Swapping side chains on a minibinder for a bacterial glycosyltransferase family protein

Target sequence: LELIPLFLQNPSLGMVGVIGAENVPDNGIWWESSDCRGKVIEYRHDTYQLLSFERDRQQPEAQDYIKAAAIDGLFMATQYDVRWREDLFDGFHFYDVSQSFEFTQKGYEVGIAKQEEPWCIHQCGDHFDAETYEKAREIFLANYR

Starting binder: GVEREYEFELSDDDDDDDDDDVAAAAAAIAAFLESLTVDDDIDGEQILYVSLSFKGKILRARLRIRS

Structure prediction before any mutation:
């Protein structure tokens, strides 16, 4: 993995992940973006499944990452200590999108690493709680939109 | 030489935690941190912060690298 050289070569890159979106739609749901990027192998209920948004492309000429508005919390690496908004998001949802926005508001870039092979296997939880998700989304929209 | 120092923090709210899951998460973070490439040209100290999710839990670690 080339994380440390990536950060050393890019001091303005505050945070990097493996999957996310170049923009976040007005409703706050990053995976509904037309510009999702990255890939991960998801492990759920004894099943491995590739989740990939990466288009069939050669390496970007100048960068080993793609600038993003939000990255997913399955993997988030940072080189600066920016406060997590645990005062707003204390559960499993939107802590990642809010942190992405917090880094950007401080003037840093957020990125999605270029991956020839998926770096991560995400061991997913068993349960999606739509009610909890919607409450977090309302908080996100109220504080960042 | 290069020194690596690891500090782990697990954000876990379950009272009835499965100790094997916690141990597996810590091992996964440690293996990831050991896989990182470190350039001998690092001047001074580098601190890397990592957050990842594992089985519905959020795990955070800090890596300090000093040359």
């Amino acid at each position: 993995l080339e994380l440390i050289p990536l950060f050393l070569q890019n001091p303005s890159l505050g945070m990097v992940g493996v999957i996310g979106a170049e923009n976040v739609p007005d409703n706050g749901i990053w995976w509904e973006s037309s510009d999702c990027r990255g890939k991960v192998i998801e492990y759920r209920h004894d099943t491995y499944q590739l989740l990939s948004f990466e288009r069939d492309r050669q390496q970007p000429e100048a960068q080993d990452y793609i600038k993003a508005a939000a990255i997913d919390g399955l993997f988030m690496a940072t080189q600066y200590d920016v406060r997590w908004r645990e005062d707003l998001f204390d559960g499993f949802h939107f802590y990642d999108v809010s942190q992405s926005f917090e880094f950007t508001q401080k003037g840093y870039e957020v990125g999605i690493a270029k991956q020839e092979e998926p770096w991560c296997i995400h061991q997913c939880g068993d349960h999606f709680d739509a009610e909890t998700y919607e409450k977090a989304r309302e908080i996100f929209l109220a504080n960042y939109r | 030489g290069v020194e690596r120092e690891y500090e782990f923090e697990l954000s876990d709210d379950d009272d009835d935690d499965d100790d094997d899951d916690v141990a597996a998460a810590a091992a996964a973070i440690a293996a990831f941190l050991e896989s990182l490439t470190v350039d001998d040209d690092i001047d001074g100290e580098q601190i890397l912060y990592v957050s990842l999710s594992f089985k519905g839990k959020i795990l955070r670690a800090r890596l300090r690298i000093r040359s």

All the structures and effects here come from a prediction model, not from measurement, and real binding may differ.

Q: Step 1 swaps binder Gly56 to Val, Lys57 to Tyr and Arg60 to Lys. The starting binder has no reliable placement on the target, so their contacts are unknown. What happens?

A: Predicted binding is weaker. The variant cannot be placed reliably either, so contacts offer no explanation. The start remains the working design.

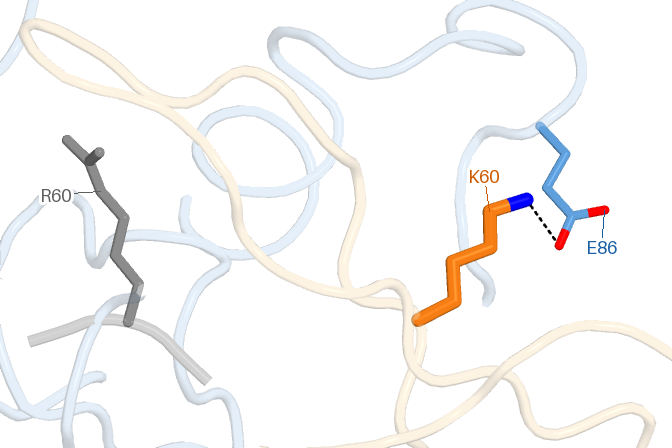
Arg60 to Lys near target Glu86, with the old binder laid onto the new pose, the old side chain gray, the new one orange and target residues blue. Each close-up shows one of several predicted models, with close polar atoms joined by dashes; the description keeps to bonds found in a majority of the models.

Q: Step 2 swaps binder Ser35 to Leu in the helix, Tyr49 to Asn in the second strand and Arg60 to Pro in the third, all without known contacts. How does this compare?

A: It is inferior by the score and is dropped. Its position stays uncertain. Proline lacks a backbone NH and may disturb the strand, but its effect is not isolated.

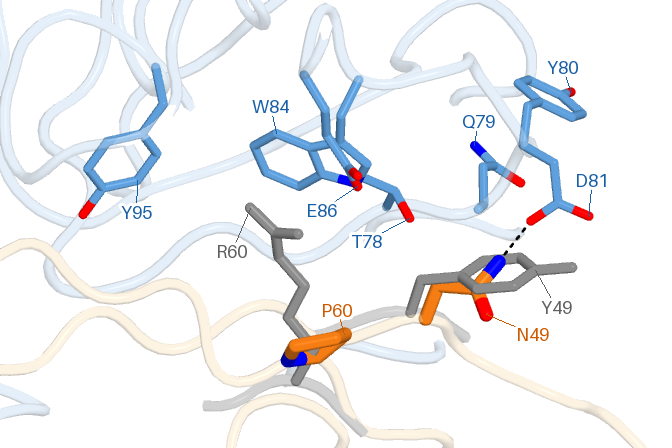
Tyr49 to Asn and Arg60 to Pro, with target residues including Thr78, Asp81, Trp84 and Glu86.

Q: Step 3 swaps binder Gln46 to Trp in the second strand, again with no known contacts to lose. What does that do?

A: Predicted affinity increases, and this becomes the working design. The binder now has a credible placement, with Trp46 against target Ile4, Phe7, Leu8 and Gln79. The broad indole ring probably anchors it by covering this largely hydrophobic patch.

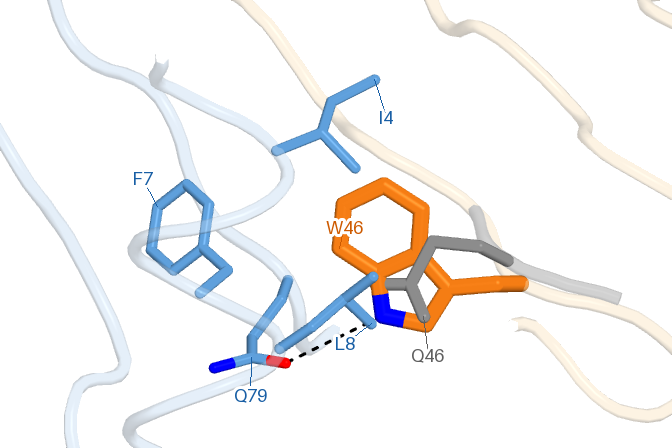
Gln46 to Trp, with target Ile4, Phe7, Leu8 and Gln79.

Q: Step 4 swaps binder Asp39 to Pro, Tyr49 to His and Leu52 to Ile. Asp39, in a loop, grazes target Leu8. Tyr49 makes a backbone hydrogen bond with target Thr78 and lies against Gln79, Tyr80 and Asp81, while Leu52 rests on target Phe75. Where does this lead?

A: To stronger predicted binding, so all three are kept. Pro39 meets target Ile4, Pro5 and Leu8, a nonpolar surface that plausibly suits it better than a charge. His49 keeps the backbone bond and the Asp81 contact, and Ile52 stays on Phe75. The credit cannot be divided here.

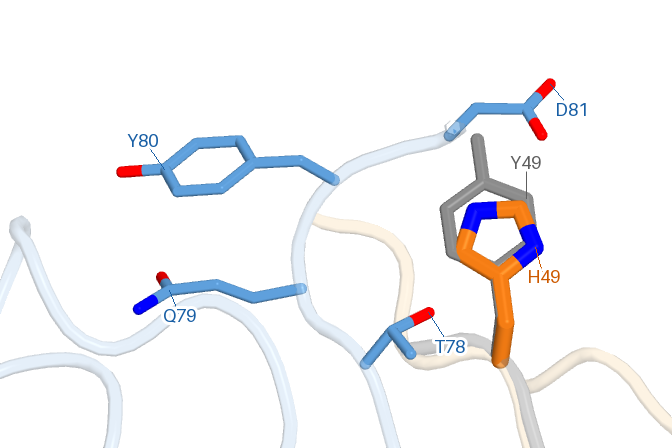
Tyr49 to His, with target Thr78, Gln79, Tyr80 and Asp81.

Q: Step 5 swaps binder Val38 to Ala, Ile42 to Phe and Ile47 to Phe. Val38 brushes target Ile4, Ile42 sits on target Leu8, and Ile47 skims target Thr78 and Gln79. What is the result?

A: Predicted affinity decreases sharply, and the set is discarded. Ala38 and Phe47 stay marginal, and Phe42 makes no lasting contact. Binder Phe32, Leu36 and Thr37 all lose their hold on target Leu1, which suggests the loop has shifted.

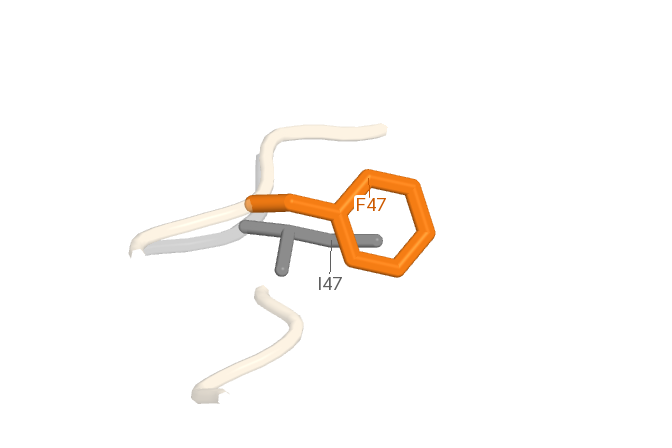
Ile47 to Phe, with no target residue close enough to draw.

Q: Step 6 swaps binder Asp12 to Ser, Ile42 to Phe and Lys55 to Pro. Asp12, in the first strand, has no regular partner, and Ile42 sits on target Leu8. Lys55, in a loop, touches target Gln123 and shares a backbone hydrogen bond with it. How does this set fare?

A: It is superior by the score and becomes the working design. Ser12 grazes target Phe92, Phe42 now rests on Leu8, and Pro55 meets target Gln123 and Gly125 without the backbone bond. Binder Trp46 gains a hydrogen bond to target Gln79, and binder Ile58 reaches Phe92. Proline may steady the turn, though no swap is isolated. Phe42 evidently can be accommodated, depending on the swaps that accompany it.

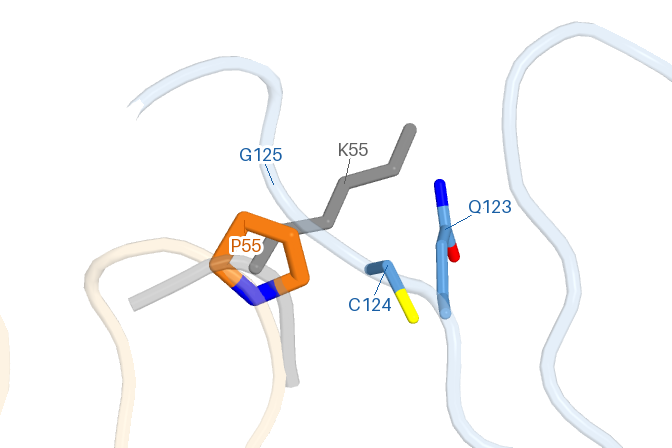
Lys55 to Pro, with target Gln123, Cys124 and Gly125.

Q: Step 7 swaps binder Pro39 to Asp, restoring the starting residue. Pro39 lies against target Pro5 and Leu8. Does it matter?

A: Predicted binding is much weaker, and Pro39 stays. The variant has no dependable placement. Proline likely supplies both a nonpolar face and a stiffer loop. Asp39 did allow a placement in step 3, so its cost seems to depend on the surrounding sequence.

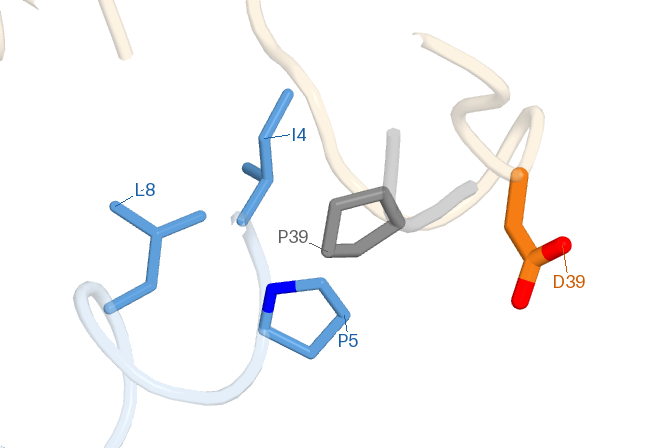
Pro39 to Asp, with the variant laid onto the earlier design's pose beside target Ile4, Pro5 and Leu8.

Q: Step 8 swaps binder Ser11 to Val and Ser53 to Leu. Ser11 just reaches target Phe92. Ser53, in the second strand, hydrogen bonds to the backbone of target Gly73 and Leu74. What follows?

A: Predicted affinity increases, and both swaps join the working design. Val11 only brushes target Glu86. Leu53 gives up the bonds to Gly73, keeps the backbone bond with Leu74, and nestles against Leu74 and Phe92. Burying nonpolar surface may outweigh the lost bonds, though Val11 could also help by favoring a strand.

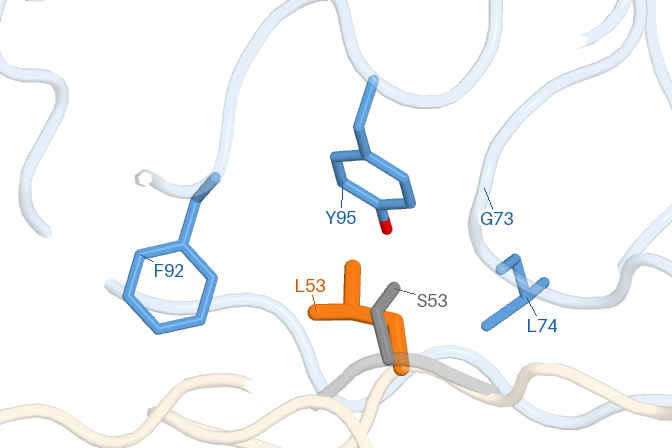
Ser53 to Leu, with target Gly73, Leu74, Phe92 and Tyr95.

Q: Step 9 swaps binder Trp46 to Ile and Lys57 to Gly. Trp46 covers target Ile4, Phe7, Leu8 and Gln79 and hydrogen bonds to the last, while Lys57 grazes target Phe92. What is the effect?

A: The variant is far inferior by the score and is dropped. It can no longer be placed with confidence. Losing the ring is a likely cause, but glycine could also loosen the third strand.

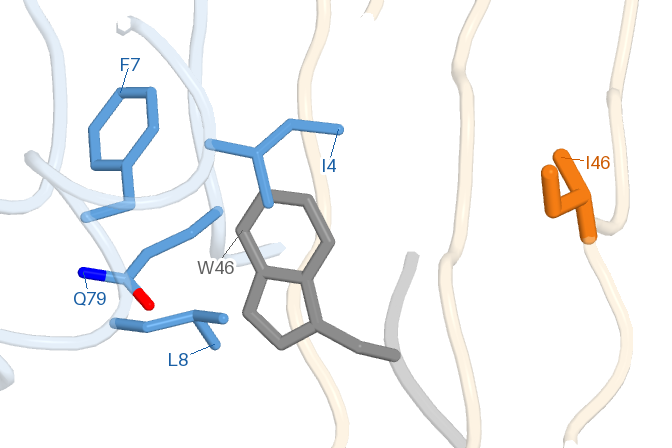
Trp46 to Ile, with the variant laid onto the earlier design's pose beside target Ile4, Phe7, Leu8 and Gln79.

Q: Step 10 swaps binder Glu34 to Asp, at a helix position with no lasting target contact. What changes?

A: Predicted affinity is about the same, so Glu34 stays. Asp34 also makes no lasting contact, and the charge is conserved.

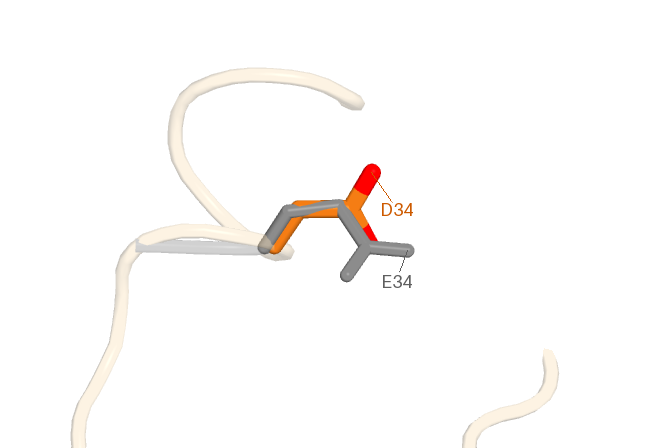
Glu34 to Asp, with no target residue near enough to show.

Q: Step 11 swaps binder Ile47 to Thr and Leu63 to Asp. Ile47 skims target Thr78 and Gln79, and Leu63, in the third strand, skims target Ile4. How does the design respond?

A: Predicted binding hardly moves, and neither swap is kept. Thr47 keeps the same light touch, while Asp63 has no regular partner. Both positions probably contribute little to the interface.

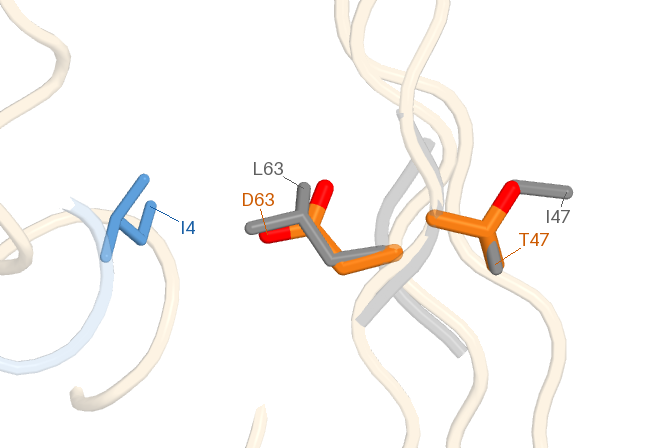
Ile47 to Thr and Leu63 to Asp, with target Ile4.

Q: Step 12 swaps binder Phe32 to Tyr, Arg60 to Trp and Ile65 to Phe. Phe32 rests on target Leu1 and Phe75. Arg60 lies against target Trp84 and forms a salt bridge with Glu86, and Ile65 brushes target Ile4. What comes of it?

A: Predicted affinity decreases greatly, and the working design stands. The placement becomes unreliable. Tryptophan cannot make the salt bridge, and tyrosine brings a hydroxyl to a nonpolar contact; either might hurt, as might the bulkier Phe65.

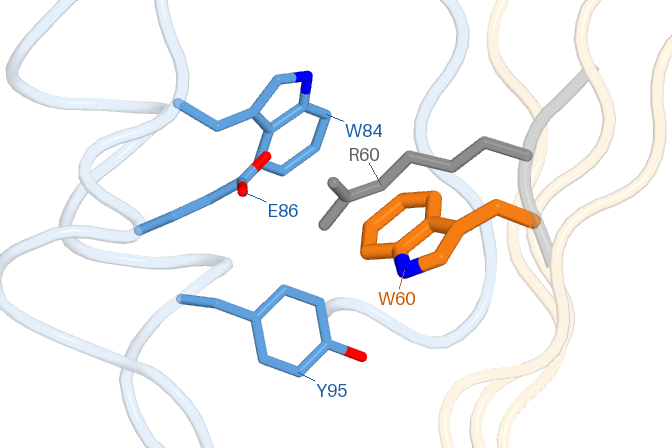
Arg60 to Trp, with target Trp84, Glu86 and Tyr95.

Q: Step 13 swaps binder Thr37 to Glu, Trp46 to Ile and Ile47 to Thr. Thr37 hydrogen bonds to the backbone of target Leu1, Trp46 covers the patch around target Phe7, and Ile47 skims target Thr78 and Gln79. What is the outcome?

A: Predicted binding is far weaker, and all three are dropped. No trustworthy placement remains. Thr47 was tolerated in step 11, so suspicion falls on the other two.

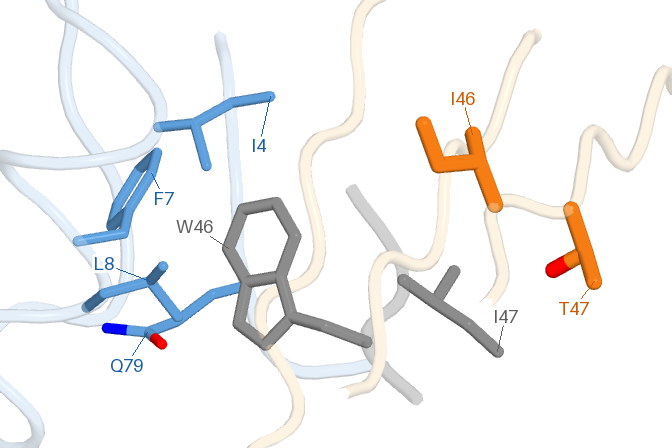
Trp46 to Ile and Ile47 to Thr, with the variant laid onto the earlier design's pose beside target Ile4, Phe7, Leu8 and Gln79.

Q: Step 14 swaps binder Phe42 to Lys, His49 to Phe and Val50 to Ala. Phe42 sits on target Leu8 and Val50 on target Ala77. His49 touches target Asp81 and pairs its backbone with Thr78. How does this go?

A: By the score it is far inferior, and it is set aside. The model cannot settle on a placement. A charge beside Leu8, a nonpolar ring beside Asp81 and a smaller side chain at Ala77 are all possible causes.

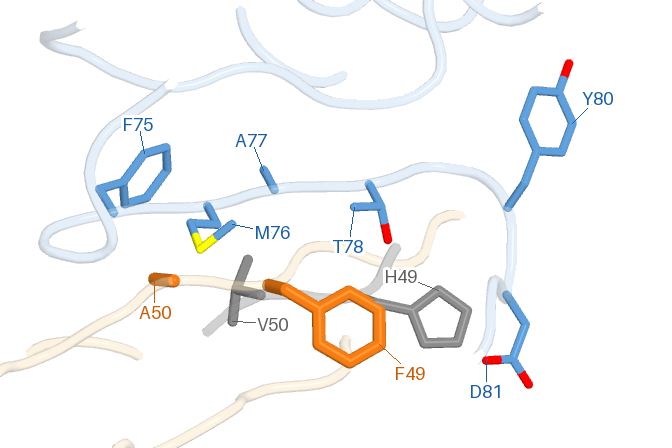
His49 to Phe and Val50 to Ala, with the variant laid onto the earlier design's pose beside target residues including Ala77, Thr78 and Asp81.

Q: Step 15 swaps binder Trp46 to Ile alone, at its contact with target Ile4, Phe7, Leu8 and Gln79. What does it show?

A: Predicted affinity decreases steeply, so Trp46 stays. The placement is again uncertain, and this swap alone could account for steps 9 and 13. Hydrophobicity is apparently not enough without the ring's reach.

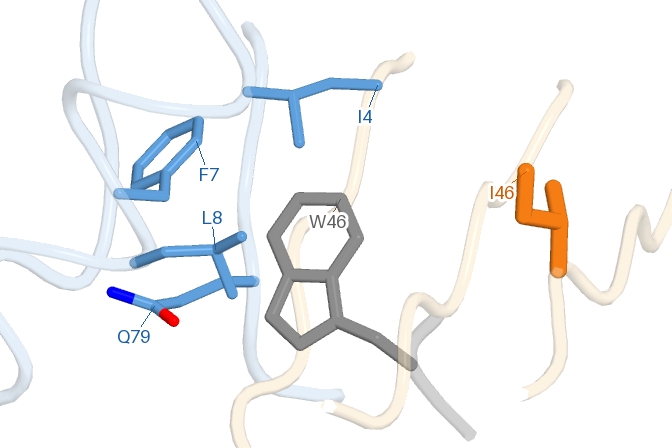
Trp46 to Ile alone, with the variant laid onto the earlier design's pose beside target Ile4, Phe7, Leu8 and Gln79.

Q: Step 16 swaps binder Trp46 to Gln, putting the starting residue back at the same patch. How does it compare?

A: Predicted binding is weaker, though the loss is smaller than with Ile, and the swap is not kept. The binder stays docked, with Gln46 grazing target Phe7, Leu8 and Gln79, and binder Leu48 taking up Ile4 and Gln79. Glutamine's length may preserve a little of the contact.

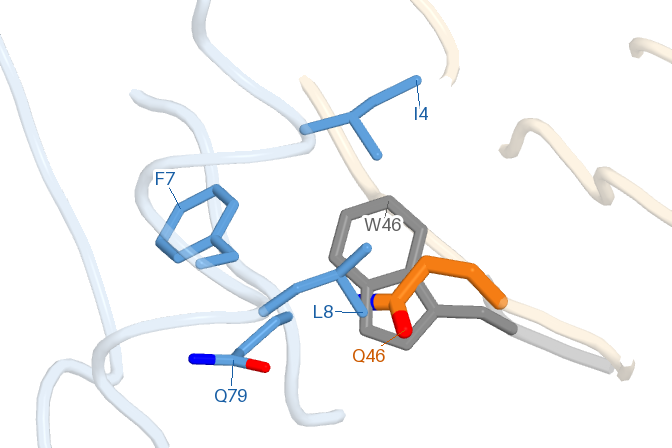
Trp46 to Gln, with target Ile4, Phe7, Leu8 and Gln79.

Q: Step 17 swaps binder Trp46 to Val, again at the patch around target Phe7. What happens here?

A: Predicted affinity decreases markedly, and Trp46 is retained. Val46 makes no lasting contact, and binder Val50 loses target Ala77. Like isoleucine, valine branches next to the backbone and is probably too short to span the patch.

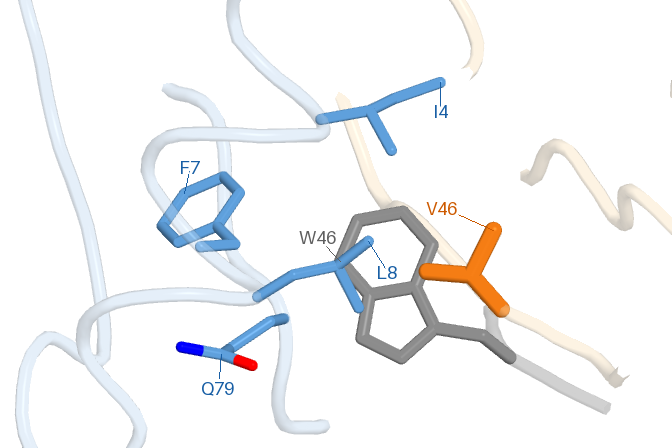
Trp46 to Val, with target Ile4, Phe7, Leu8 and Gln79.

Q: Step 18 swaps binder Ala23 to Glu, in the helix, where the alanine has no regular target partner. What does it do?

A: The two are level by the score, and Ala23 stays. Glu23 finds no partner either, so its charge probably sits clear of the interface.

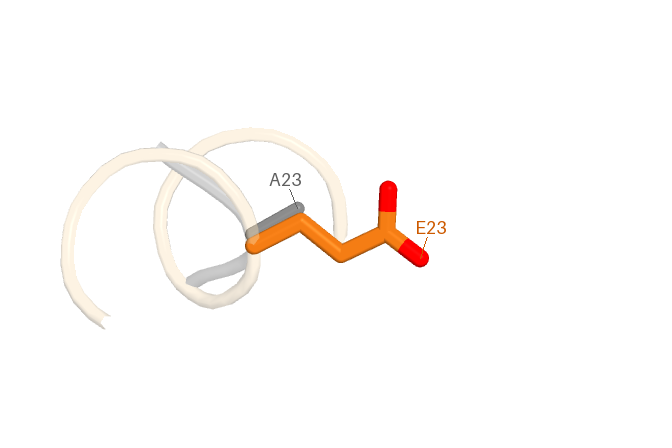
Ala23 to Glu, with no target residue within drawing range.

The best design overall comes from step 8 and carries the swaps of steps 3, 4, 6 and 8. Its predicted binding is far stronger than the start's, and its interface is modelled with confidence.

Final binder: GVEREYEFELVSDDDDDDDDDVAAAAAAIAAFLESLTVPDDFDGEWILHVSILFPGKILRARLRIRS

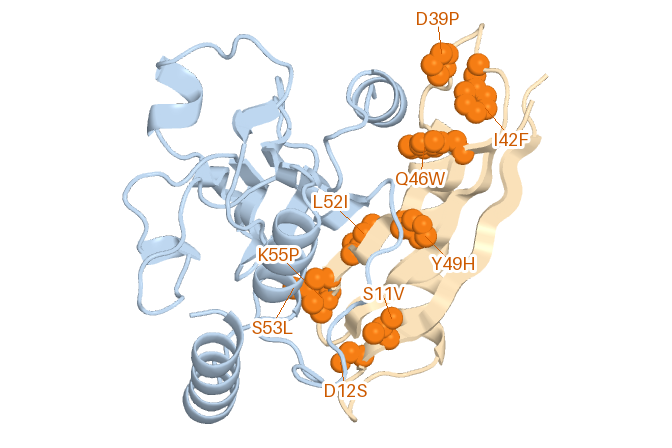
The whole final complex, with the target pale blue, the binder pale orange and side chains that differ from the start as orange spheres.

So what does this target want? The predictions favor covering the hydrophobic patch at target Ile4, Pro5, Phe7 and Leu8. The best supported choices are binder Trp46, a large ring that also hydrogen bonds to target Gln79, and the rigid, nonpolar Pro39. Binder Phe32, Leu36, Phe42 and Leu48 extend this nonpolar cover along the target's N-terminal stretch, while Thr37 bonds to the backbone of target Leu1.

They also favor an edge strand, with binder His49, Ser51 and Leu53 pairing backbones with target Thr78, Met76 and Leu74. Nonpolar binder Val50, Ile52, Leu53 and Ile58 meet target Ala77, Phe75, Leu74 and Phe92, and binder Arg60 offers a positive charge to target Glu86. None of these was tested alone.

The predictions argue against Ile, Val or Gln at binder position 46, against Asp at 39, and against combinations that disturb the contacts with target Leu1. The swaps at binder positions 23 and 34, and the pair at 47 and 63, make little predicted difference.